# Replacements in a minibinder against a PilZ domain-containing protein

The target is a bacterial PilZ domain-containing protein.

Target sequence: MRKRPIALPLLVHDFSHARVEAVAVGPRREVTLSVSPLVWDGGAGRYAAPVPVRFGEIENVSEVSAFFAGAPHARSELAWLRYADHPRSRPGGLFLELAFERVDVRIVVRCSRLMVGDPDPAR

Starting binder: SNYAEGFNPSEMRPEIIELFGYLFAALVEGDPEDAEEVMNDLLDFQDSPEFWFLFERLKKILDPSLREKKMRAYDVAAARRRQ

Here is the predicted structure of the unmutated complex.
């Protein structure tokens, strides 16, 4: 049996039609999105509490940072966040595509890690 | 919107999620015997609804047409010029 599974946060988390509440650029080429997923509640959609979505060791960090700084209101409604290529466990082995509802613009984040955290109650 | 009809990620059993991680790693690394072993372990859960939910989502991650949606170099260059 192989010794290491590949983590697939987007296997369990669906950010289609989610809302990006905030964008933070961190050290070591990190970007964190605060994302409110759209959930179905008896046939009606509602935004759930935001969760952090962290992209770590981003290869194209200048492009990603400029993308979100350029038009924050137009780039707050995701059409999807999905794998643009098969995830690999090597550095730079993740390609994450973000597409938006309000504008026909997409960006691919190339990075080494994608982490989806629990909602942070205090920190 | 298709956020997991009735499935909250915190309600999914972690052992099934981990097995799908092993399955994906075996499929991507090109070891079909390991993939078969992991799939046999996963079949113990085939009566559960989260198995089929995760299986369908894994197929979309593995779908070759997914590669056609990554941003190509000319799309990146065009986006930069518009800035």
């Amino acid at each position: 049996m192989r010794k290491r599974p590949i983590a697939l946060p987007l296997l369990v988390h669906d950010f289609s039609h989610a809302r990006v509440e905030a964008v933070a650029v961190g050290p070591r080429r990190e970007v964190t999105l605060s994302v409110s997923p759209l959930v179905w509640d008896g046939g009606a959609g509602r935004y759930a509490a935001p969760v952090p979505v962290r992209f770590g060791e981003i290869e194209n960090v200048s492009e990603v940072s400029a993308f979100f700084a350029g038009a924050p209101h137009a780039r707050s409604e995701l059409a999807w966040l999905r794998y643009a290529d098969h995830p690999r466990s090597r550095p730079g082995g993740l390609f994450l595509e973000l597409a938006f509802e309000r504008v026909d613009v997409r960006i691919v984040v190339r990075c080494s890690r994608l982490m989806v955290g629990d909602p942070d109650p205090a920190r | 919107s298709n956020y997991a009809e009735g499935f909250n990620p915190s309600e999914m059993r972690p052992e099934i999620i981990e097995l799908f991680g092993y399955l994906f790693a075996a499929l991507v690394e090109g070891d079909p015997e390991d993939a078969e072993e992991v799939m046999n372990d996963l079949l113990d859960f085939q009566d559960s609804p989260e198995f089929w939910f995760l299986f369908e989502r894994l197929k979309k991650i593995l779908d070759p047409s997914l590669r056609e949606k990554k941003m190509r170099a000319y799309d990146v260059a065009a986006a930069r010029r518009r800035q």

All structures and outcomes here are computed predictions, untested by experiment.

## Y3L, G21S and D41G

Binder Y3 grazes target W40, G21 forms a backbone hydrogen bond with target I6, and D41 has no steady contact. Against the starting design, predicted binding is about equivalent, so the start remains the current lead. The binder sits differently, with S21 only brushing target I6, A7, L8 and L11.

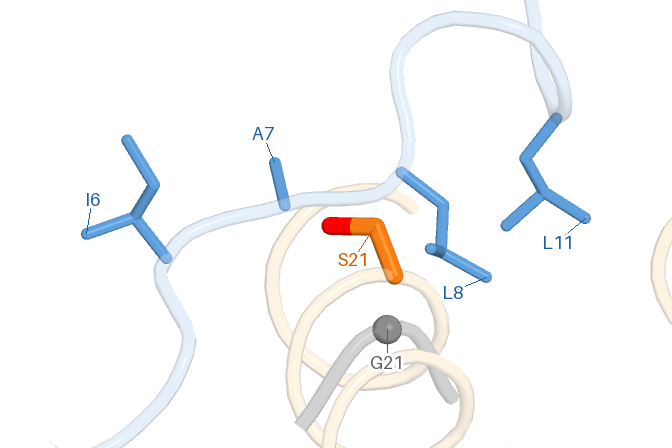
G21S near target I6, A7, L8 and L11, with the old binder overlaid on the new pose (old side chain gray, new orange, target blue). Here and below, any dashes link polar atoms that lie close in one sampled model; the description keeps to bonds found in a majority of the models.

## N2R and A4L

Binder N2 lightly touches target W40, while A4 has no lasting partner. This pair is predicted to weaken the interaction. The candidate cannot be placed reliably, and such sparse original contacts don't explain why.

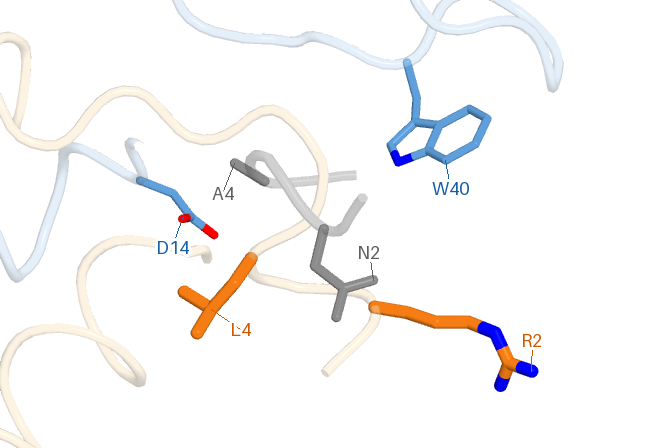
N2R and A4L overlaid on the earlier pose, with target D14 and W40.

## N2D, Y3A and F24W

Binder N2 and Y3 skim target W40, and F24 rests against target I6, L8, H86 and P87. Much predicted affinity is lost, and the binding position becomes uncertain. Tryptophan may be too bulky for that site, though the other replacements could contribute.

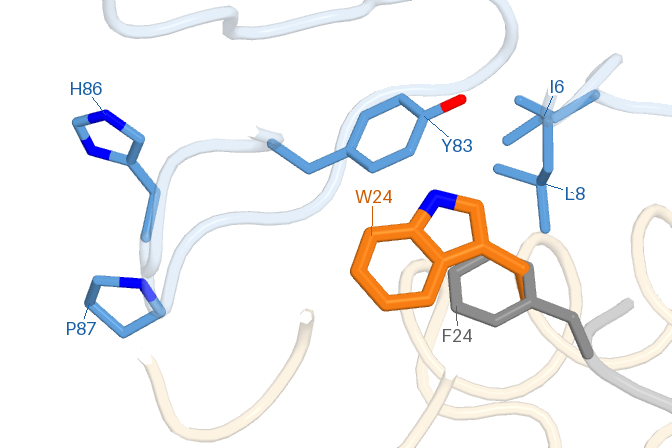
F24W with target I6, L8, Y83, H86 and P87.

## A25E and M71L

Binder A25 lies against target I6, whereas M71 makes no steady contact. With these installed, the binder is expected to be inferior. No dependable pose emerges; a larger, charged side chain may fit poorly against isoleucine.

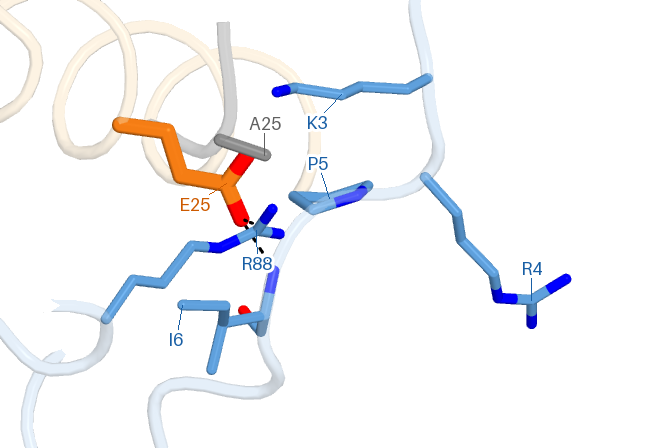
A25E beside target K3, R4, P5 and I6.

## A25L and L66H

This candidate also alters the binder alanine touching target I6, along with L66, which has no stable partner. Its predicted binding is much worse, and its placement is unreliable. Leucine is nonpolar, so size may be the problem it shares with glutamate at 25, although neither is tested alone.

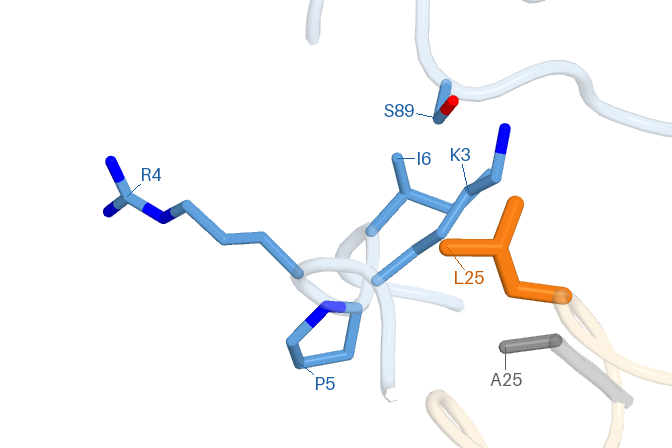
A25L beside target K3, R4, P5 and I6.

## F20M and A26S

Binder F20 leans on target L11, and A26 has no regular contact. The pair strengthens the modelled interaction and becomes the current lead.

M20 still meets target L11, but the pose shifts, giving up binder L58's contact with L11 and binder L62's hydrogen bond to target H86. Flexible methionine may settle around the leucine more easily than a rigid ring, though A26S could share the credit.

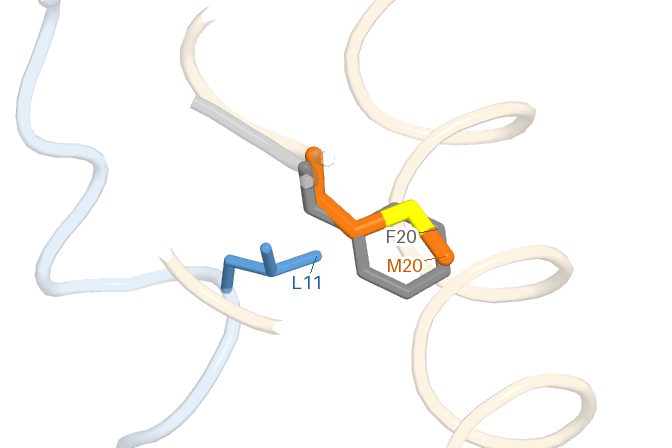
F20M next to target L11.

## Y3H, Y22S and M71N

In the current lead, binder Y22 covers target R4 and P5, while Y3 and M71 lack steady contacts. Predicted affinity falls. S22 touches target R2 instead, and new contacts elsewhere, including binder V38 with R2, don't compensate. Serine probably offers too little nonpolar surface to cover the proline.

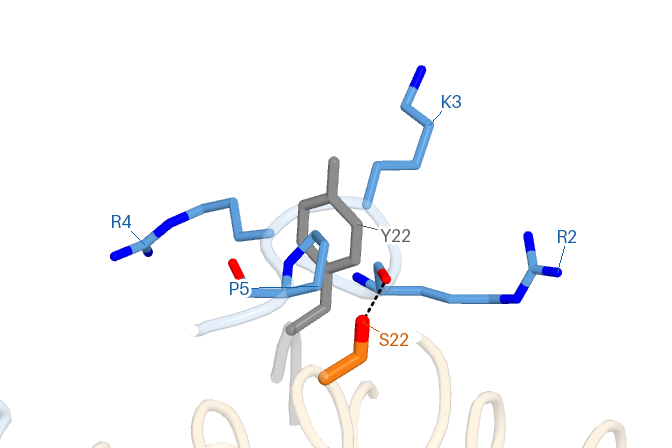
Y22S with target R2, K3, R4 and P5.

## Y22F, F24M and A25V

All three binder residues face one target stretch: Y22 meets R4 and P5, F24 meets I6 and L8, and A25 meets I6. The result is predicted to be a far inferior binder, with no trustworthy pose. Every replacement is hydrophobic, so shape likely matters, and enlarging A25 is again a suspect.

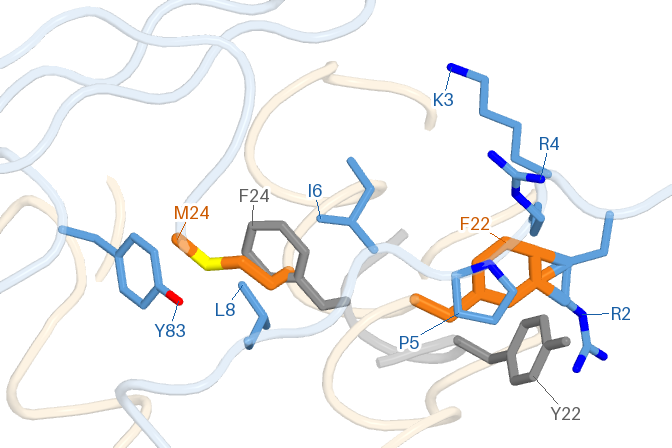
Y22F and F24M with target R4, P5, I6, L8 and Y83.

## I61N, M71T and R81L

Binder I61 bridges target L11 and Y83; M71 and R81 have no consistent partners. Compared with the current lead, computed binding is much worse. The pose is unresolved, but putting polar asparagine against two largely nonpolar side chains is the likeliest cause.

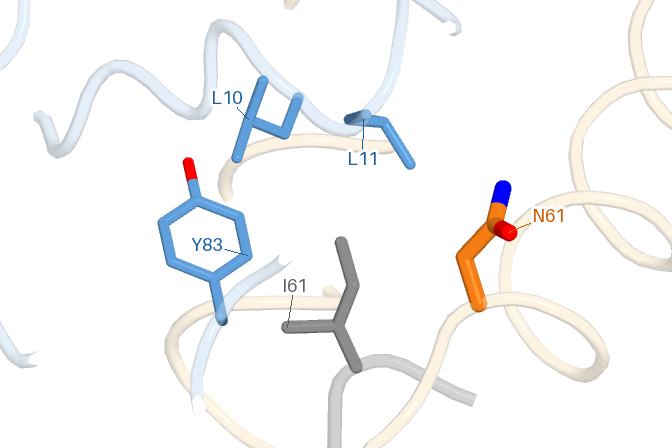
I61N overlaid on the earlier pose, with target L10, L11 and Y83.

## Y3R and Y22M

Binder Y3 has no steady contact, and Y22 lies over target R4 and P5. Together, these replacements weaken the predicted interaction.

M22 keeps only target P5, and the new arginine finds no partner. The pose shifts: binder I61 gains a backbone hydrogen bond with target Y83, but binder P9 and I17 leave target V12. Either replacement could be responsible.

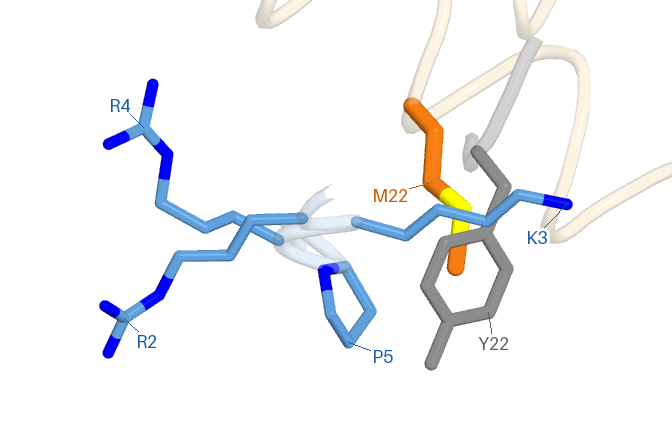
Y22M, made with Y3R, near target R2, K3, R4 and P5.

## S10E, Y22M and P32E

Binder Y22, on target R4 and P5, again becomes methionine, now alongside replacements at S10 and P32, neither a steady contact. A great deal of predicted affinity is gained, making this the current lead.

M22 rests on target P5. In the shifted pose, binder F24 reaches target Y83 and L94, and binder V38 meets target R2, although contacts such as binder I17 with target V12 disappear. Neither glutamate holds the target, but their negative charge may complement its many basic residues. Since Y22M appears in both a loss and a gain, it can't take the credit alone.

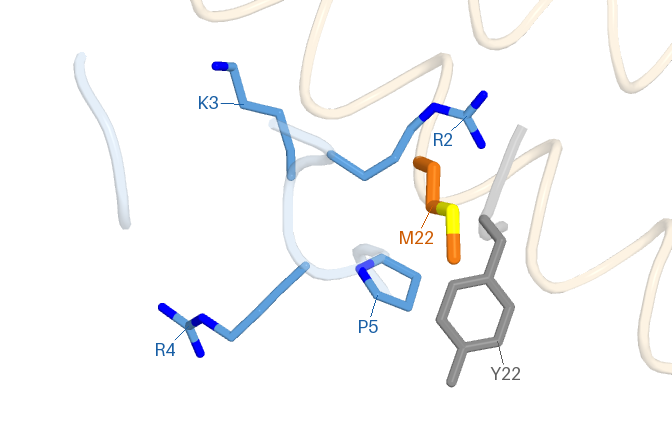
Y22M, made with S10E and P32E, near target R2, K3, R4 and P5.

## P14A and E18L

Binder P14 has no lasting contact, while E18 touches target P5. This candidate is expected to be a roughly equivalent binder, and the current lead stays. L18 keeps the proline contact, while binder F7 loses target V12. Position 18 apparently needs some carbon surface more than a charge.

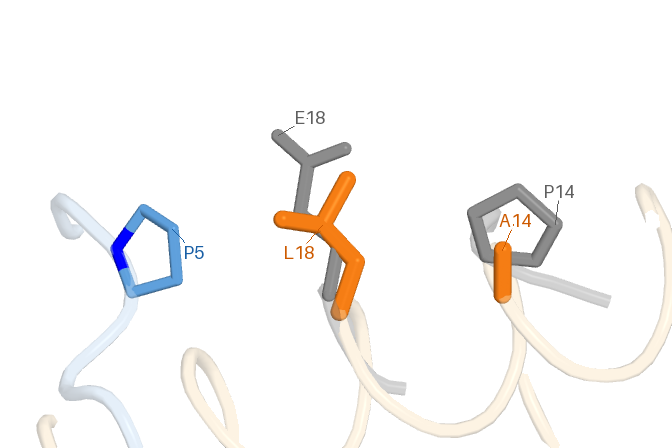
E18L and P14A, with target P5.

## E37D and L54W

Binder E37 grazes target R2, and L54 sits against target L11. Predicted binding is about the same, so neither replacement is kept. D37 forms a backbone hydrogen bond to target R2, and W54 spans target L11 and V12. There seems to be room for tryptophan, but extra contacts bring no clear benefit.

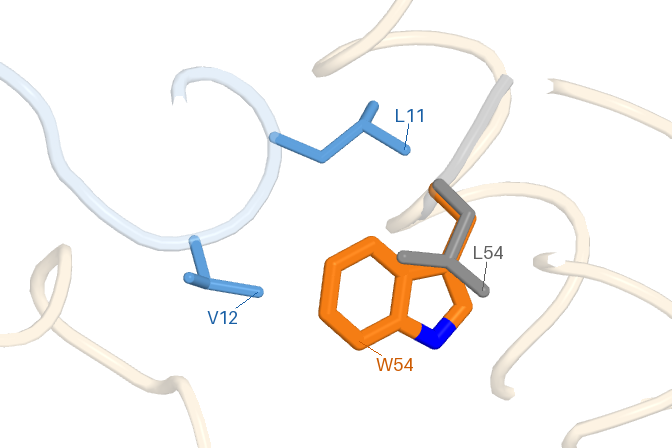
L54W with target L11 and V12.

## M20I and K60M

Binder M20 contacts target L11, and K60 forms a salt bridge with target D14. These replacements sharply weaken the modelled interaction.

I20 still touches target L11, but uncharged M60 loses its partner, and the shifted pose takes binder F24 off target Y83 and L94. The missing salt bridge, isoleucine's stiffer branched shape, or both may be to blame.

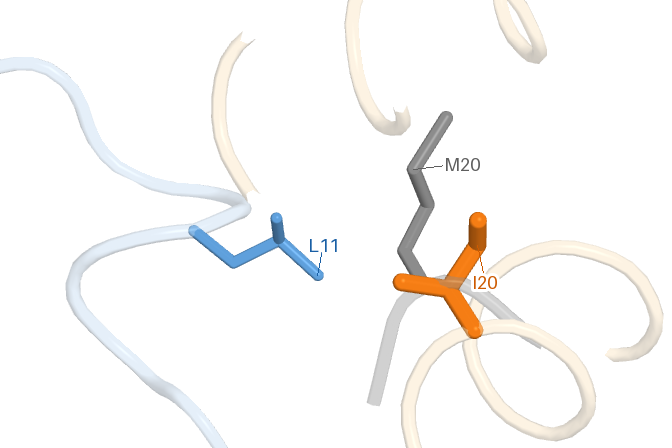
M20I near target L11, with the old binder overlaid on the new pose.

## R57K and R67K

Binder R57 hydrogen-bonds to the backbone of target L10, L11 and H13, presses against L11, and forms a salt bridge with target D14. Binder R67 sits near the like-charged target R82. Predicted affinity drops steeply, and no reliable pose remains. Lysine preserves charge, but probably cannot reproduce the spread of hydrogen bonds from R57's broad guanidinium group.

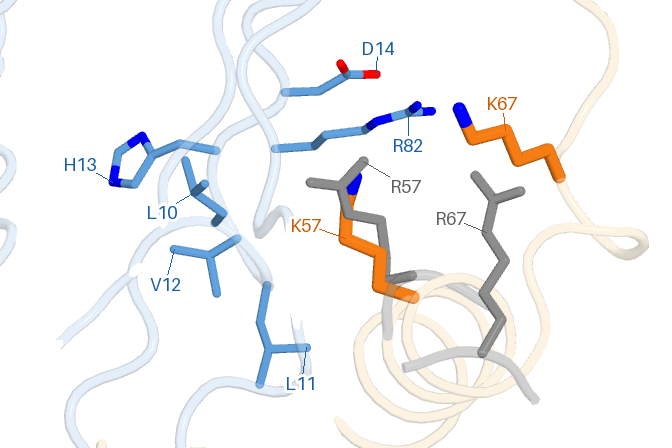
R57K and R67K with target L10, L11, H13, D14 and R82.

## Y3R, S65R and Y74F

Binder Y3 now rests on target V12, S65 hydrogen-bonds to target D85, and Y74 has no steady contact. The candidate is expected to bind far less well.

Both binder positions 3 and 7 lose target V12, and R65 merely brushes target D85. Opposite charges don't guarantee a salt bridge: arginine may be too long for a spot that serine fits.

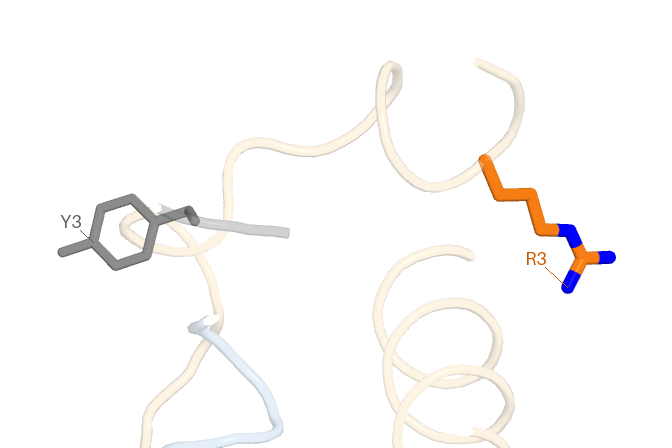
Y3R, with the old binder overlaid on the new pose and no target residue close enough to show.

## F7M and D63E

Binder F7 touches target V12. Binder D63 lies along target R82, A84 and D85, hydrogen-bonding to the backbones of Y83 and D85. Against the current lead, computed binding is far worse.

Neither new residue holds a contact, and the pose shifts, separating binder M20 from target L11 and binder F24 from target Y83 and L94. Glutamate's extra carbon may spoil a close-fitting hydrogen-bond geometry, though losing the F7 ring could matter too.

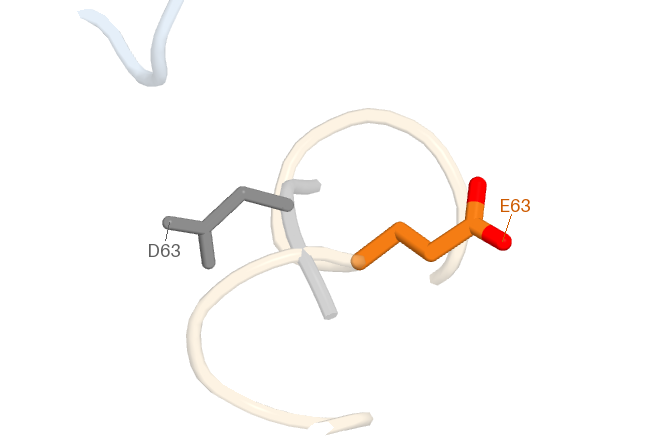
D63E, with the old binder overlaid on the new pose and no target residue close enough to show.

## What this target wants

The best design carries S10E, F20M, Y22M, A26S and P32E. It is predicted to bind far better than the start, with a confidently modelled interface.

Final binder: SNYAEGFNPEEMRPEIIELMGMLFASLVEGDEEDAEEVMNDLLDFQDSPEFWFLFERLKKILDPSLREKKMRAYDVAAARRRQ

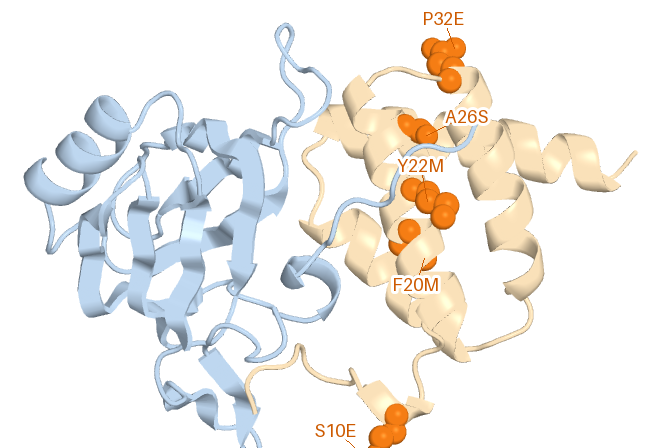
The final complex, with the target pale blue, the binder pale orange and side chains that differ from the start as orange spheres.

The predictions favor nonpolar cover for the target's N-terminal stretch: binder M22 on P5, Y3 and F7 on V12, and M20, L54 and I61 around L11. Binder F24 ties target I6 and L8 to Y83 and L94. Beside target I6, they favor small residues, with binder G21 making a backbone hydrogen bond and A25 fitting closely.

Around this core, the models favor precisely sized polar side chains: binder R57 for the target backbone near L11, R57 and K60 for target D14, and D63 and S65 near target D85. Acidic binder E29 and D31 pair with target K3, and D41 with target R2.

Binder positions 18 and 54 appear tolerant. The predictions argue against enlarging binder positions 24, 25 or 65, making 61 polar, removing the charge at 60, or assuming that R57K and D63E are harmless. Because every candidate combines replacements, these preferences for individual positions remain inferences.